The target is a DUF2188 domain-containing protein from Actinomycetes, and the sequence shown may be just one domain of it. Its binding site spans a helix and the neighbouring strands and loops. The binder is an antibody Fv.

Target: MKGDVETYHENGTWKNKVEGNSQASSTHDTKDEASAKGREMAAEHGVEHIIRKQDGTIGERNTYPRERDPRNIPG

Starting design: VH: QVQLVESGGGLIQPGGSLRLSCAASGFTFSDYFMSWVRQAPGKGLEWVSVILKSGRTKYADSVKGRFTISRDNSKNTLYLQMNSLRAEDTAVYYCARGLADDTTFAYWGQGTLVTVSS VL: QSALTQPPSASGSPGQSVTISCTGTSSDIGGGSDVSWYQQHPGKAPKLMIYENDDRESGVPDRFSGSKSGNTASLTVSGLQAEDEADYYCSSSGSSGNTIVFGGGTKLTVL

The two are predicted to dock like this:
């Protein structure tokens, strides 16, 4: 969906991109760093966070705010 | 085949220092993140530190300021300099190789024991 | 201390299935941090079994599977065999991506 945040691997690095933009918003040495930043970006703007696996397939999709995400089961 | 062999463990008094080494073979050493993970006797795994391909380092809070991770790519060797050792640092120390672009620990050495005791 | 909670033990009979849970928070596992699973036999180094939540490492039998829902990741071992008796650890990153955290471990007993 346009405006969603995507965390993905490209050319040995991990990046975040806002869907609809042609360029990455941030670049990181590790997936963990990229995913943490991407989560922060998605939560700030109330959009989905799509986290891709190293092979490019979607590994996880999180909806923000968390109340909208049916996979979010509070303890 | 990938091999990681740790050495340098032993018995040391509290406040002492040790330097651990991990000799690597079977892969292009400079292409990989390298980590130390420790396990106290009868306890679980605890991540200690990682050095990235770029040379950036990260540390667990429990060791920050006392331990220094480093690597020598010309010798295919990872190091852990441990200063101001405490009884709580007693553990088997494992050298681990991450996957090329993440911190998942796919290969492990057999460990070297560090005992910190009076 | 570990931020990831695992049961200290689990058990099953040969041929049955067992599931080991790993519970974090909405800021780590529930916030998109990848989960890995490690098997450790006594006296041996850990062995990577599952990475990126549900991918099996090369050479791991397909009776081992990983999944994740909400703040909880799960390792399921089906068709239990005697050699599956081991300690199992999950791992994930902290909320900032600057640390790696292991669960406390689960001793799996095959009855």
């Amino acid at each position: 969906m346009k405006g969603d945040v995507e965390t993905y691997h490209e050319n040995g690095t991990w990046k975040n991109k806002v869907e609809g933009n042609s360029q990455a918003s941030s670049t990181h040495d590790t997936k963990d760093e990229a995913s943490a930043k991407g989560r922060e970006m998605a939560a700030e703007h109330g959009v989905e966070h799509i986290i891709r696996k190293q092979d490019g397939t979607i590994g996880e999709r999180n909806t923000y705010p968390r109340e909208r995400d049916p996979r979010n089961i509070p303890g | 085949q990938v091999q990681l062999v740790e050495s340098g463990g032993g018995l040391i008094q509290p406040g002492g220092s040790l330097r651990l080494s991990c000799a690597a073979s079977g892969f292009t050493f400079s292409d990989y993140f390298m980590s130390w993970v420790r396990q106290a006797p009868g306890k679980g795994l605890e991540w200690v530190s990682v050095i990235l391909k770029s040379g950036r380092t990260k540390y667990a809070d429990s060791v920050k300021g006392r331990f220094t991770i480093s690597r020598d790519n010309s010798k295919n060797t990872l190091y852990l300099q441990m200063n101001s050792l405490r009884a709580e640092d007693t553990a088997v120390y494992y050298c681990a190789r991450g996957l090329a672009d993440d911190t998942t620990f796919a290969y492990w050495g057999q460990g070297t024991l560090v005992t910190v005791s009076s | 201390q570990s931020a990831l909670t695992q049961p200290p033990s689990a058990s099953g009979s040969p041929g049955q299935s067992v599931t080991i849970s790993c519970t974090g928070t909405s800021s780590d596992i529930g916030g998109g941090s990848d989960v890995s699973w490690y098997q450790q036999h006594p006296g041996k180094a850990p062995k990577l079994m599952i990475y990126e939540n549900d991918d099996r490492e090369s050479g791991v039998p397909d009776r081992f599977s990983g999944s994740k829902s909400g703040n909880t990741a799960s390792l399921t071992v089906s068709g239990l065999q005697a050699e599956d008796e081991a300690d199992y650890y999950c791992s994930s990153s902290g909320s900032s991506g600057n640390t790696i955290v292991f669960g406390g471990g689960t001793k799996l007993t095959v009855l």

Binder residues are always labelled heavy or light and are numbered sequentially along each chain. In the starting design, heavy R56 and heavy K58 face an acidic patch at target D29 and E33. Light D34, E52, D54 and D55 meet the basic pair of target K31 and K53, while light K68 pairs with target E60. All structures and changes in binding described here come from computation, not measurement. Each trial is made on, and compared with, the current lead, which at first is the starting design.

Trial 1. Light S95, in CDR-L3, only grazes target A36. What does light S95K do?

Prediction: The ranking is essentially unchanged, and the edit is not kept. The lysine finds no lasting partner on the target, so its added charge probably goes unused.

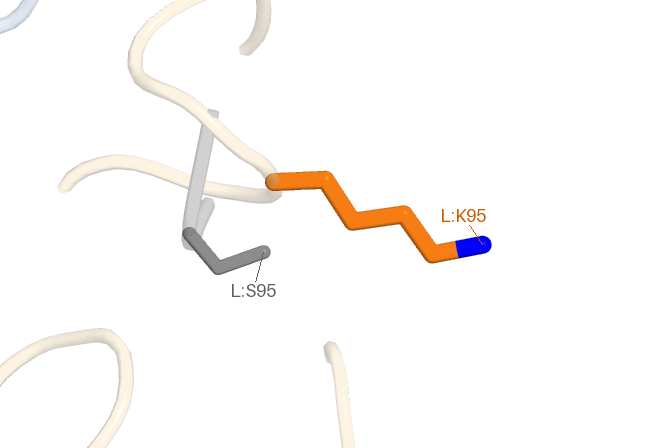
Light S95K, with the old binder laid onto the new pose and no target residue near enough to draw; close-ups show old side chains in gray, new ones in orange and target residues in blue. Here and below, any dashes link polar atoms that lie close in one sampled model; the text counts only contacts that most of the models share.

Trial 2. Heavy D101, in CDR-H3, hydrogen-bonds to target H9, rests against H9 and G12, and makes a backbone hydrogen bond to W14. Light G31, in CDR-L1, brushes target R39, N62 and Y64. How does heavy D101Y + light G31S fare?

Prediction: It ranks worse and is dropped. The tyrosine lies against target H9 and Q54 and keeps the W14 bond, but loses the hydrogen bond to H9. The serine bonds to target N62 and, through backbone, to R39. Elsewhere, heavy T103 loses its bond to target D32. The new contacts apparently fail to offset the losses, though neither edit can be blamed alone.

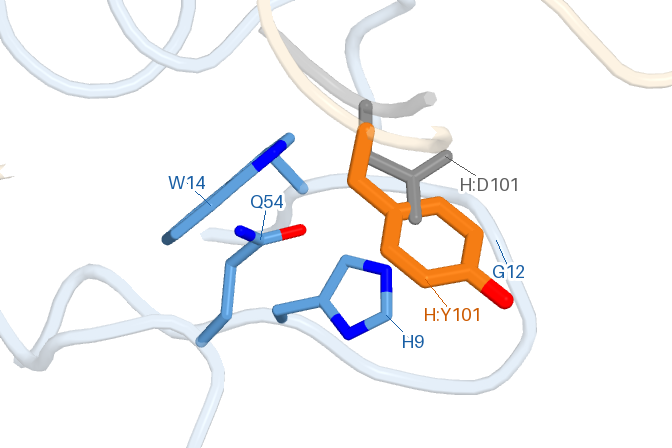
Heavy D101Y with target H9, G12, W14 and Q54.

Trial 3. Heavy T57, in CDR-H2, has no stable contact with the target, and light S93, in CDR-L3, sits against target D32. What follows from heavy T57I + light S93A?

Prediction: Predicted affinity rises, and both edits enter the current lead. The isoleucine also stays clear of the target, while the alanine still touches target D32. Nearby, heavy S54 gains a hydrogen bond to target D29. A small adjustment of CDR-H2 may contribute, but this trial cannot apportion the credit.

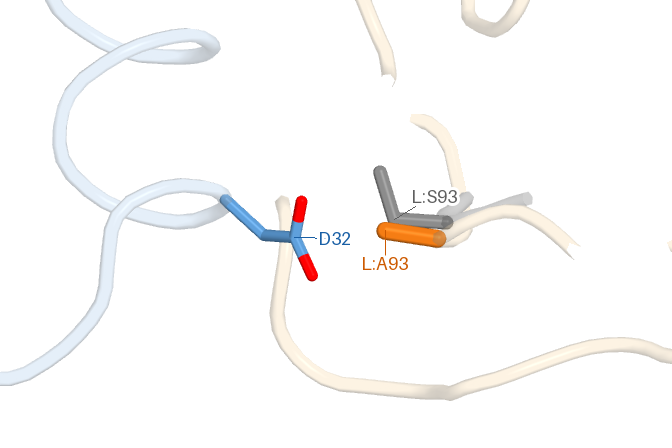
Light S93A with target D32.

Trial 4. Light A93 rests against target D32. What happens when light A93S restores the serine, with heavy I57 left in place?

Prediction: The two designs rank about level, so alanine stays. Serine touches target D32 too, although light K68 fits less closely against target E60. Either small residue seems to serve. This points toward heavy T57I as the source of the earlier gain, presumably by an indirect route.

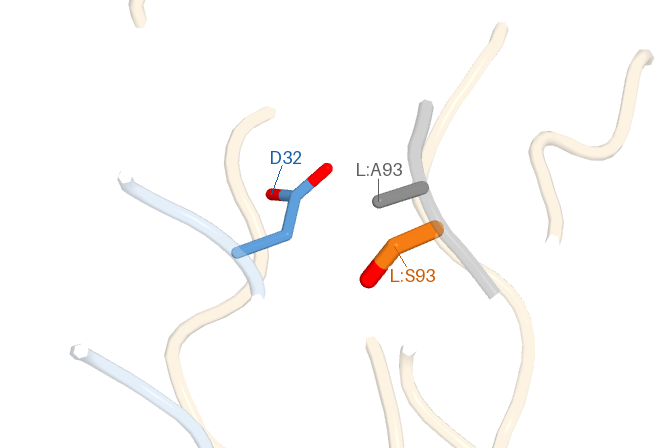
Light A93S with target D32.

Trial 5. Light G32, in CDR-L1, lightly contacts target S35, I51, E60 and N62, and light A93 adjoins target D32. How does light G32N + light A93R compare?

Prediction: The pair is inferior by the score and is set aside. The asparagine hydrogen-bonds to target R39 and E60 and leans on I51, while the arginine forms a salt bridge with target D32. However, heavy F33 and L52 lose contact with target T30, and heavy D101 loses its backbone bond to target W14. The added bulk may shift the heavy chain out of position, though the edits' separate effects are unknown here.

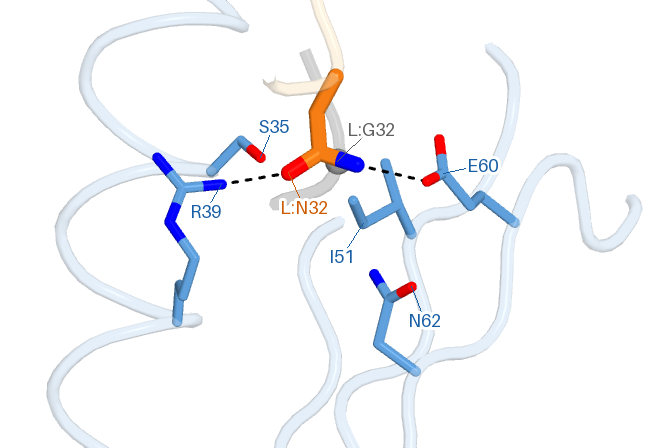
Light G32N with target S35, R39, I51, E60 and N62.

Trial 6. Heavy S54, in CDR-H2, hydrogen-bonds to target D29. What is the effect of heavy S54D?

Prediction: Predicted affinity falls sharply, and serine is retained. The edit places a carboxylate close to that of target D29, and heavy L52 also loses its contact with that residue. Repulsion between the negative charges is the likely cause.

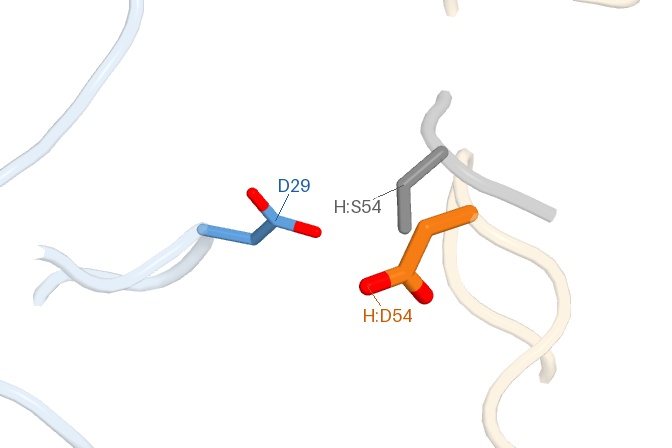
Heavy S54D with target D29.

Trial 7. Heavy A100, in CDR-H3, makes no persistent contact with the target. Where does heavy A100P leave the design?

Prediction: It ranks better and becomes the current lead. The position now makes a backbone hydrogen bond to target Q54, and heavy K58 settles against target E33. Proline's ring restricts the backbone, so it may hold the loop in a shape that suits this site.

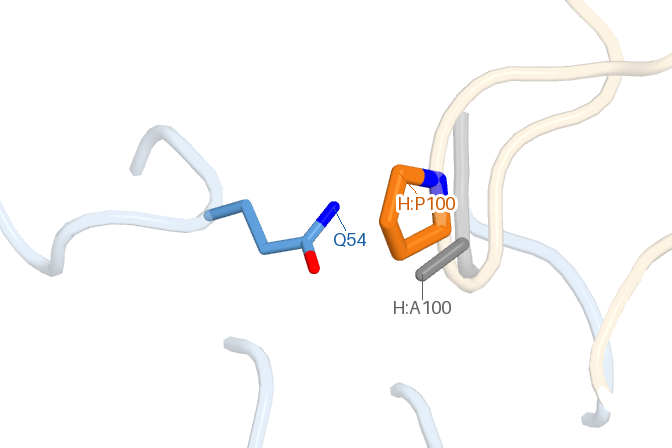
Heavy A100P with target Q54.

Trial 8. Light D28, in CDR-L1, has no regular partner on the target. What comes of removing its charge with light D28N?

Prediction: Predicted affinity holds steady, and the edit is not adopted. Asparagine likewise stays out of contact, which suggests that this charge matters little to the interface.

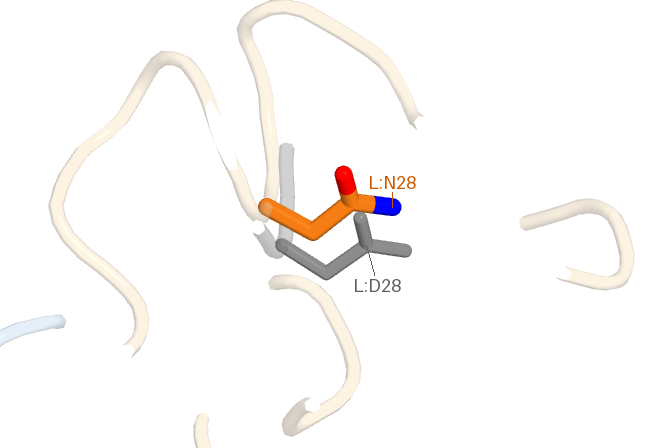
Light D28N, with no target residue near enough to draw.

Trial 9. Heavy S54 still has its hydrogen bond to target D29. How does heavy S54K perform?

Prediction: It is comparable by the score, so the current lead stands. The lysine only skims target D29, with neither a hydrogen bond nor a salt bridge. Serine's bond therefore seems replaceable, and the aspartate's penalty more likely came from its charge. Placing a positive residue near an acid does not ensure that they pair.

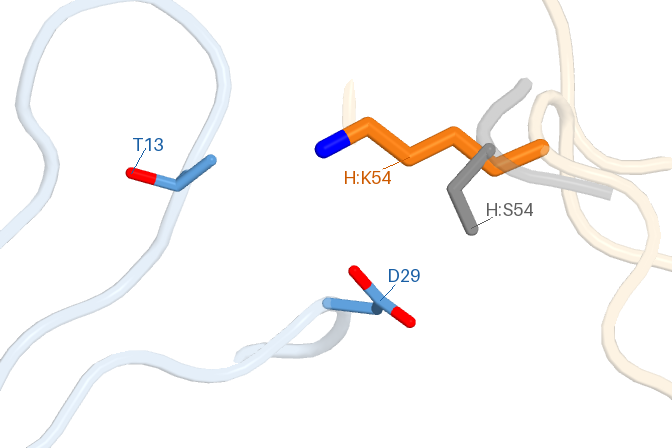
Heavy S54K with target T13 and D29.

Trial 10. Light G32 lies just within reach of target S35, I51, E60 and N62. What does light G32D bring?

Prediction: The design ranks far worse and is discarded. The aspartate forms a salt bridge with target R39, hydrogen-bonds to N62 and touches I51, but it also approaches the negative E60. Light S27 loses its backbone bond to target R39, and light K68 and heavy K58 fit less closely against target E60 and E33, respectively. Adding a side chain probably disturbs the loop's fit, with repulsion a possible extra cost.

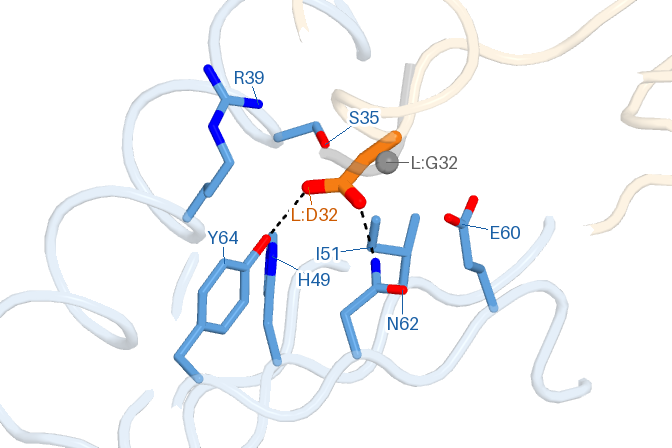
Light G32D with target S35, R39, H49, I51, E60, N62 and Y64.

Trial 11. Heavy K53, in CDR-H2, makes glancing contact with target G12. What difference does heavy K53R make?

Prediction: The ranking hardly moves, and lysine remains. Arginine keeps the positive charge and adds a hydrogen bond to the backbone of target G12. That bond may be worth little more than the bonds to water it replaces.

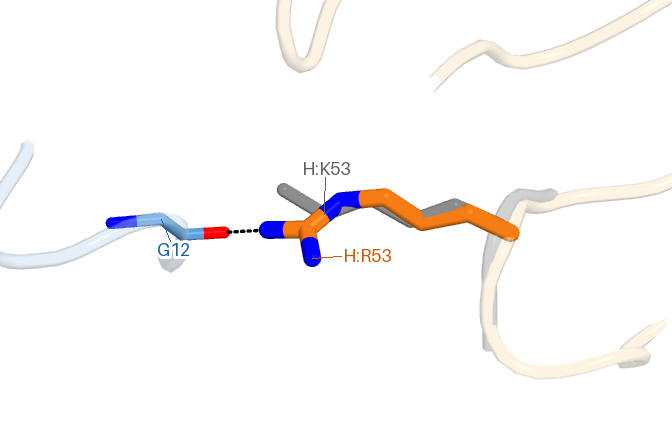
Heavy K53R with target G12.

Trial 12. Light D34, in CDR-L1, lies against target K31 and forms a salt bridge with it, while sitting near the negative target E60. What is the result of light D34E?

Prediction: Predicted affinity falls, so aspartate is kept. Glutamate preserves the K31 contacts and is no longer close to E60. Light G32 gains a backbone bond to target S35, but light S27 loses its own to target R39. The extra methylene may force the loop to shift in order to keep the salt bridge.

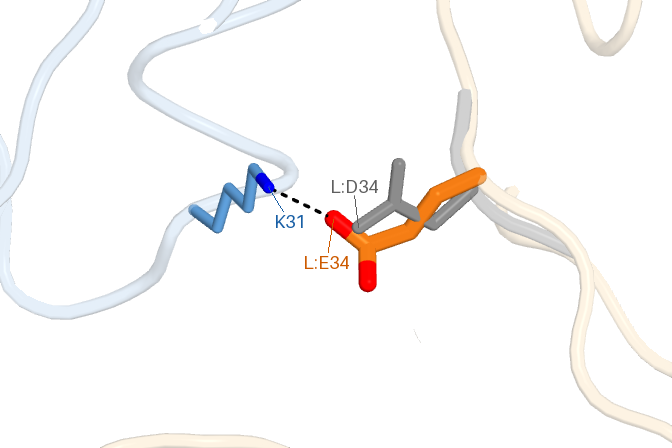
Light D34E with target K31.

Trial 13. Light G30, in CDR-L1, is in faint contact with target N62. How does light G30I rank?

Prediction: It ranks worse and is not carried forward. The isoleucine merely brushes target E60. Light D28 comes to rest against target R39 and light G32 gains a backbone bond to target E60, but light S27 and G31 both lose their backbone bonds to R39. A branched residue may not allow the loop shape that glycine does.

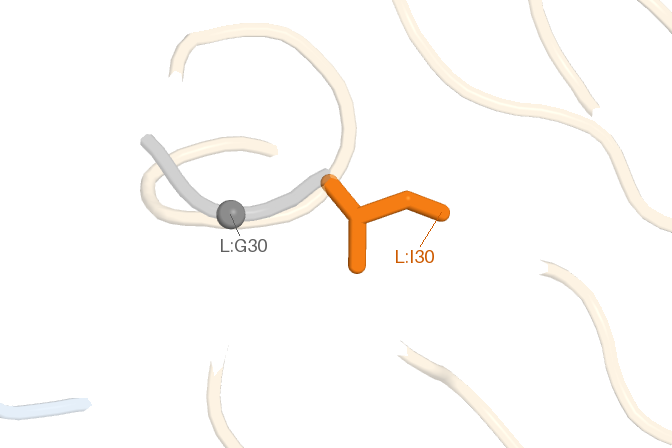
Light G30I, with no target residue near enough to draw.

Trial 14. Light G32 has only slight contact with target S35, I51, E60 and N62. What happens with the nonpolar side chain of light G32M?

Prediction: The result is greatly inferior by the score, and glycine stays. Methionine scarcely reaches target E60, and light S27 again loses its bond to target R39. Charged and nonpolar replacements both fare badly, as did the pair containing asparagine. The position probably needs glycine's small size or backbone freedom.

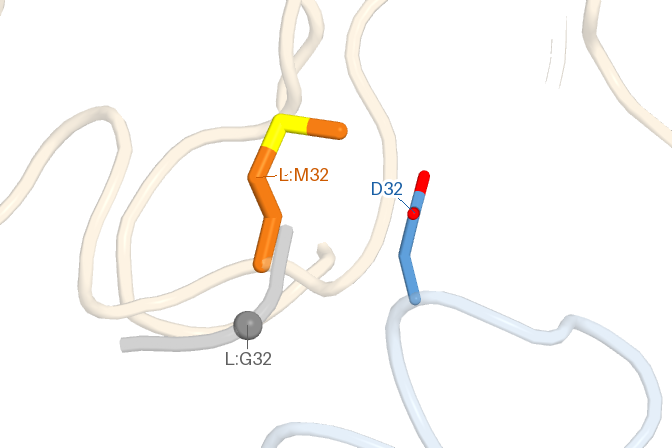
Light G32M with target D32, the old binder laid onto the new pose.

Trial 15. Light A93 sits against target D32. What does light A93R do on its own?

Prediction: Predicted affinity falls steeply, and the edit is rejected. The arginine touches target D32, this time without a salt bridge. Light S95 loses a backbone bond to target R39, and heavy K58 loosens against target E33. Since alanine and serine both suit the position, arginine is probably too large, despite its complementary charge.

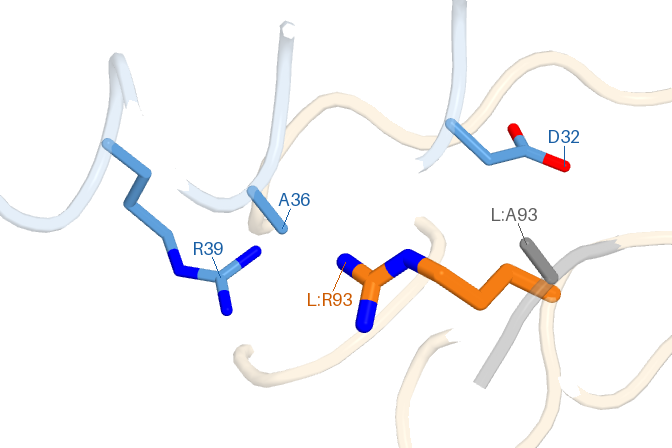
Light A93R with target D32, A36 and R39.

Trial 16. Light S33, in CDR-L1, holds no sustained contact with the target. What is the outcome of light S33M?

Prediction: It is superior by the score and becomes the current lead. Methionine lies along the target helix, against D32, S35 and A36. Its long, flexible side chain probably covers surface that serine could not reach. Placement appears decisive, since the same residue one position earlier was costly.

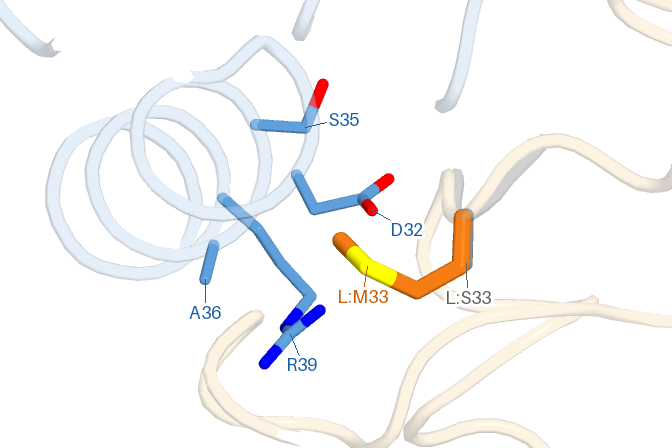
Light S33M with target D32, S35, A36 and R39.

The best design overall carries heavy T57I + heavy A100P + light S93A + light S33M. It ranks far better than the starting design, and its interface is predicted with confidence.

Final design: VH: QVQLVESGGGLIQPGGSLRLSCAASGFTFSDYFMSWVRQAPGKGLEWVSVILKSGRIKYADSVKGRFTISRDNSKNTLYLQMNSLRAEDTAVYYCARGLPDDTTFAYWGQGTLVTVSS VL: QSALTQPPSASGSPGQSVTISCTGTSSDIGGGMDVSWYQQHPGKAPKLMIYENDDRESGVPDRFSGSKSGNTASLTVSGLQAEDEADYYCSSAGSSGNTIVFGGGTKLTVL

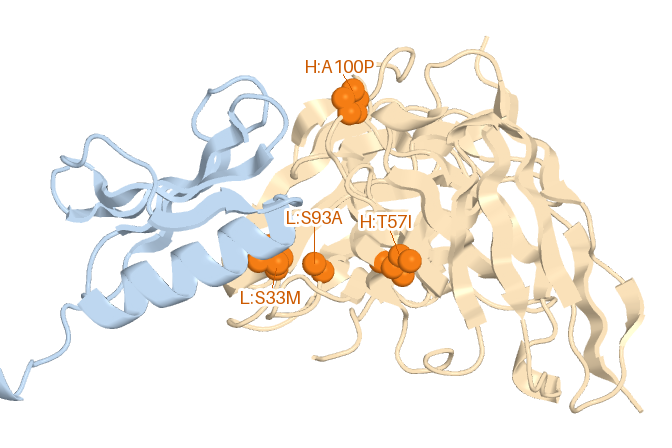
The final complex, with the target in pale blue, the binder in pale orange and side chains that differ from the start as orange spheres.

For this target, the predictions favor a binder that matches its charged patches. Heavy R56 and K58 supply positive charge to target D29 and E33, with heavy L52 against target D29 and T30. Light D34, E52, D54 and D55 supply negative charge to target K31 and K53, and light K68 pairs with target E60. Most of these were never varied, so their importance is inferred from the models.

Around them, the predictions favor methionine at light 33 to cover the helix, proline at heavy 100 beside target Q54, and alanine or serine at light 93. Heavy D101 provides polar contacts to target H9 and W14, and heavy I57 may help indirectly. Glycine is preferred at light 30 and 32, probably because it lets CDR-L1 keep its backbone bonds to target R39.

The choices to avoid are an acid at heavy 54, bulk at light 30, 32 or 93, and a longer acid at light 34. A new hydrogen bond or salt bridge often brings no predicted gain when contacts elsewhere are given up to make it.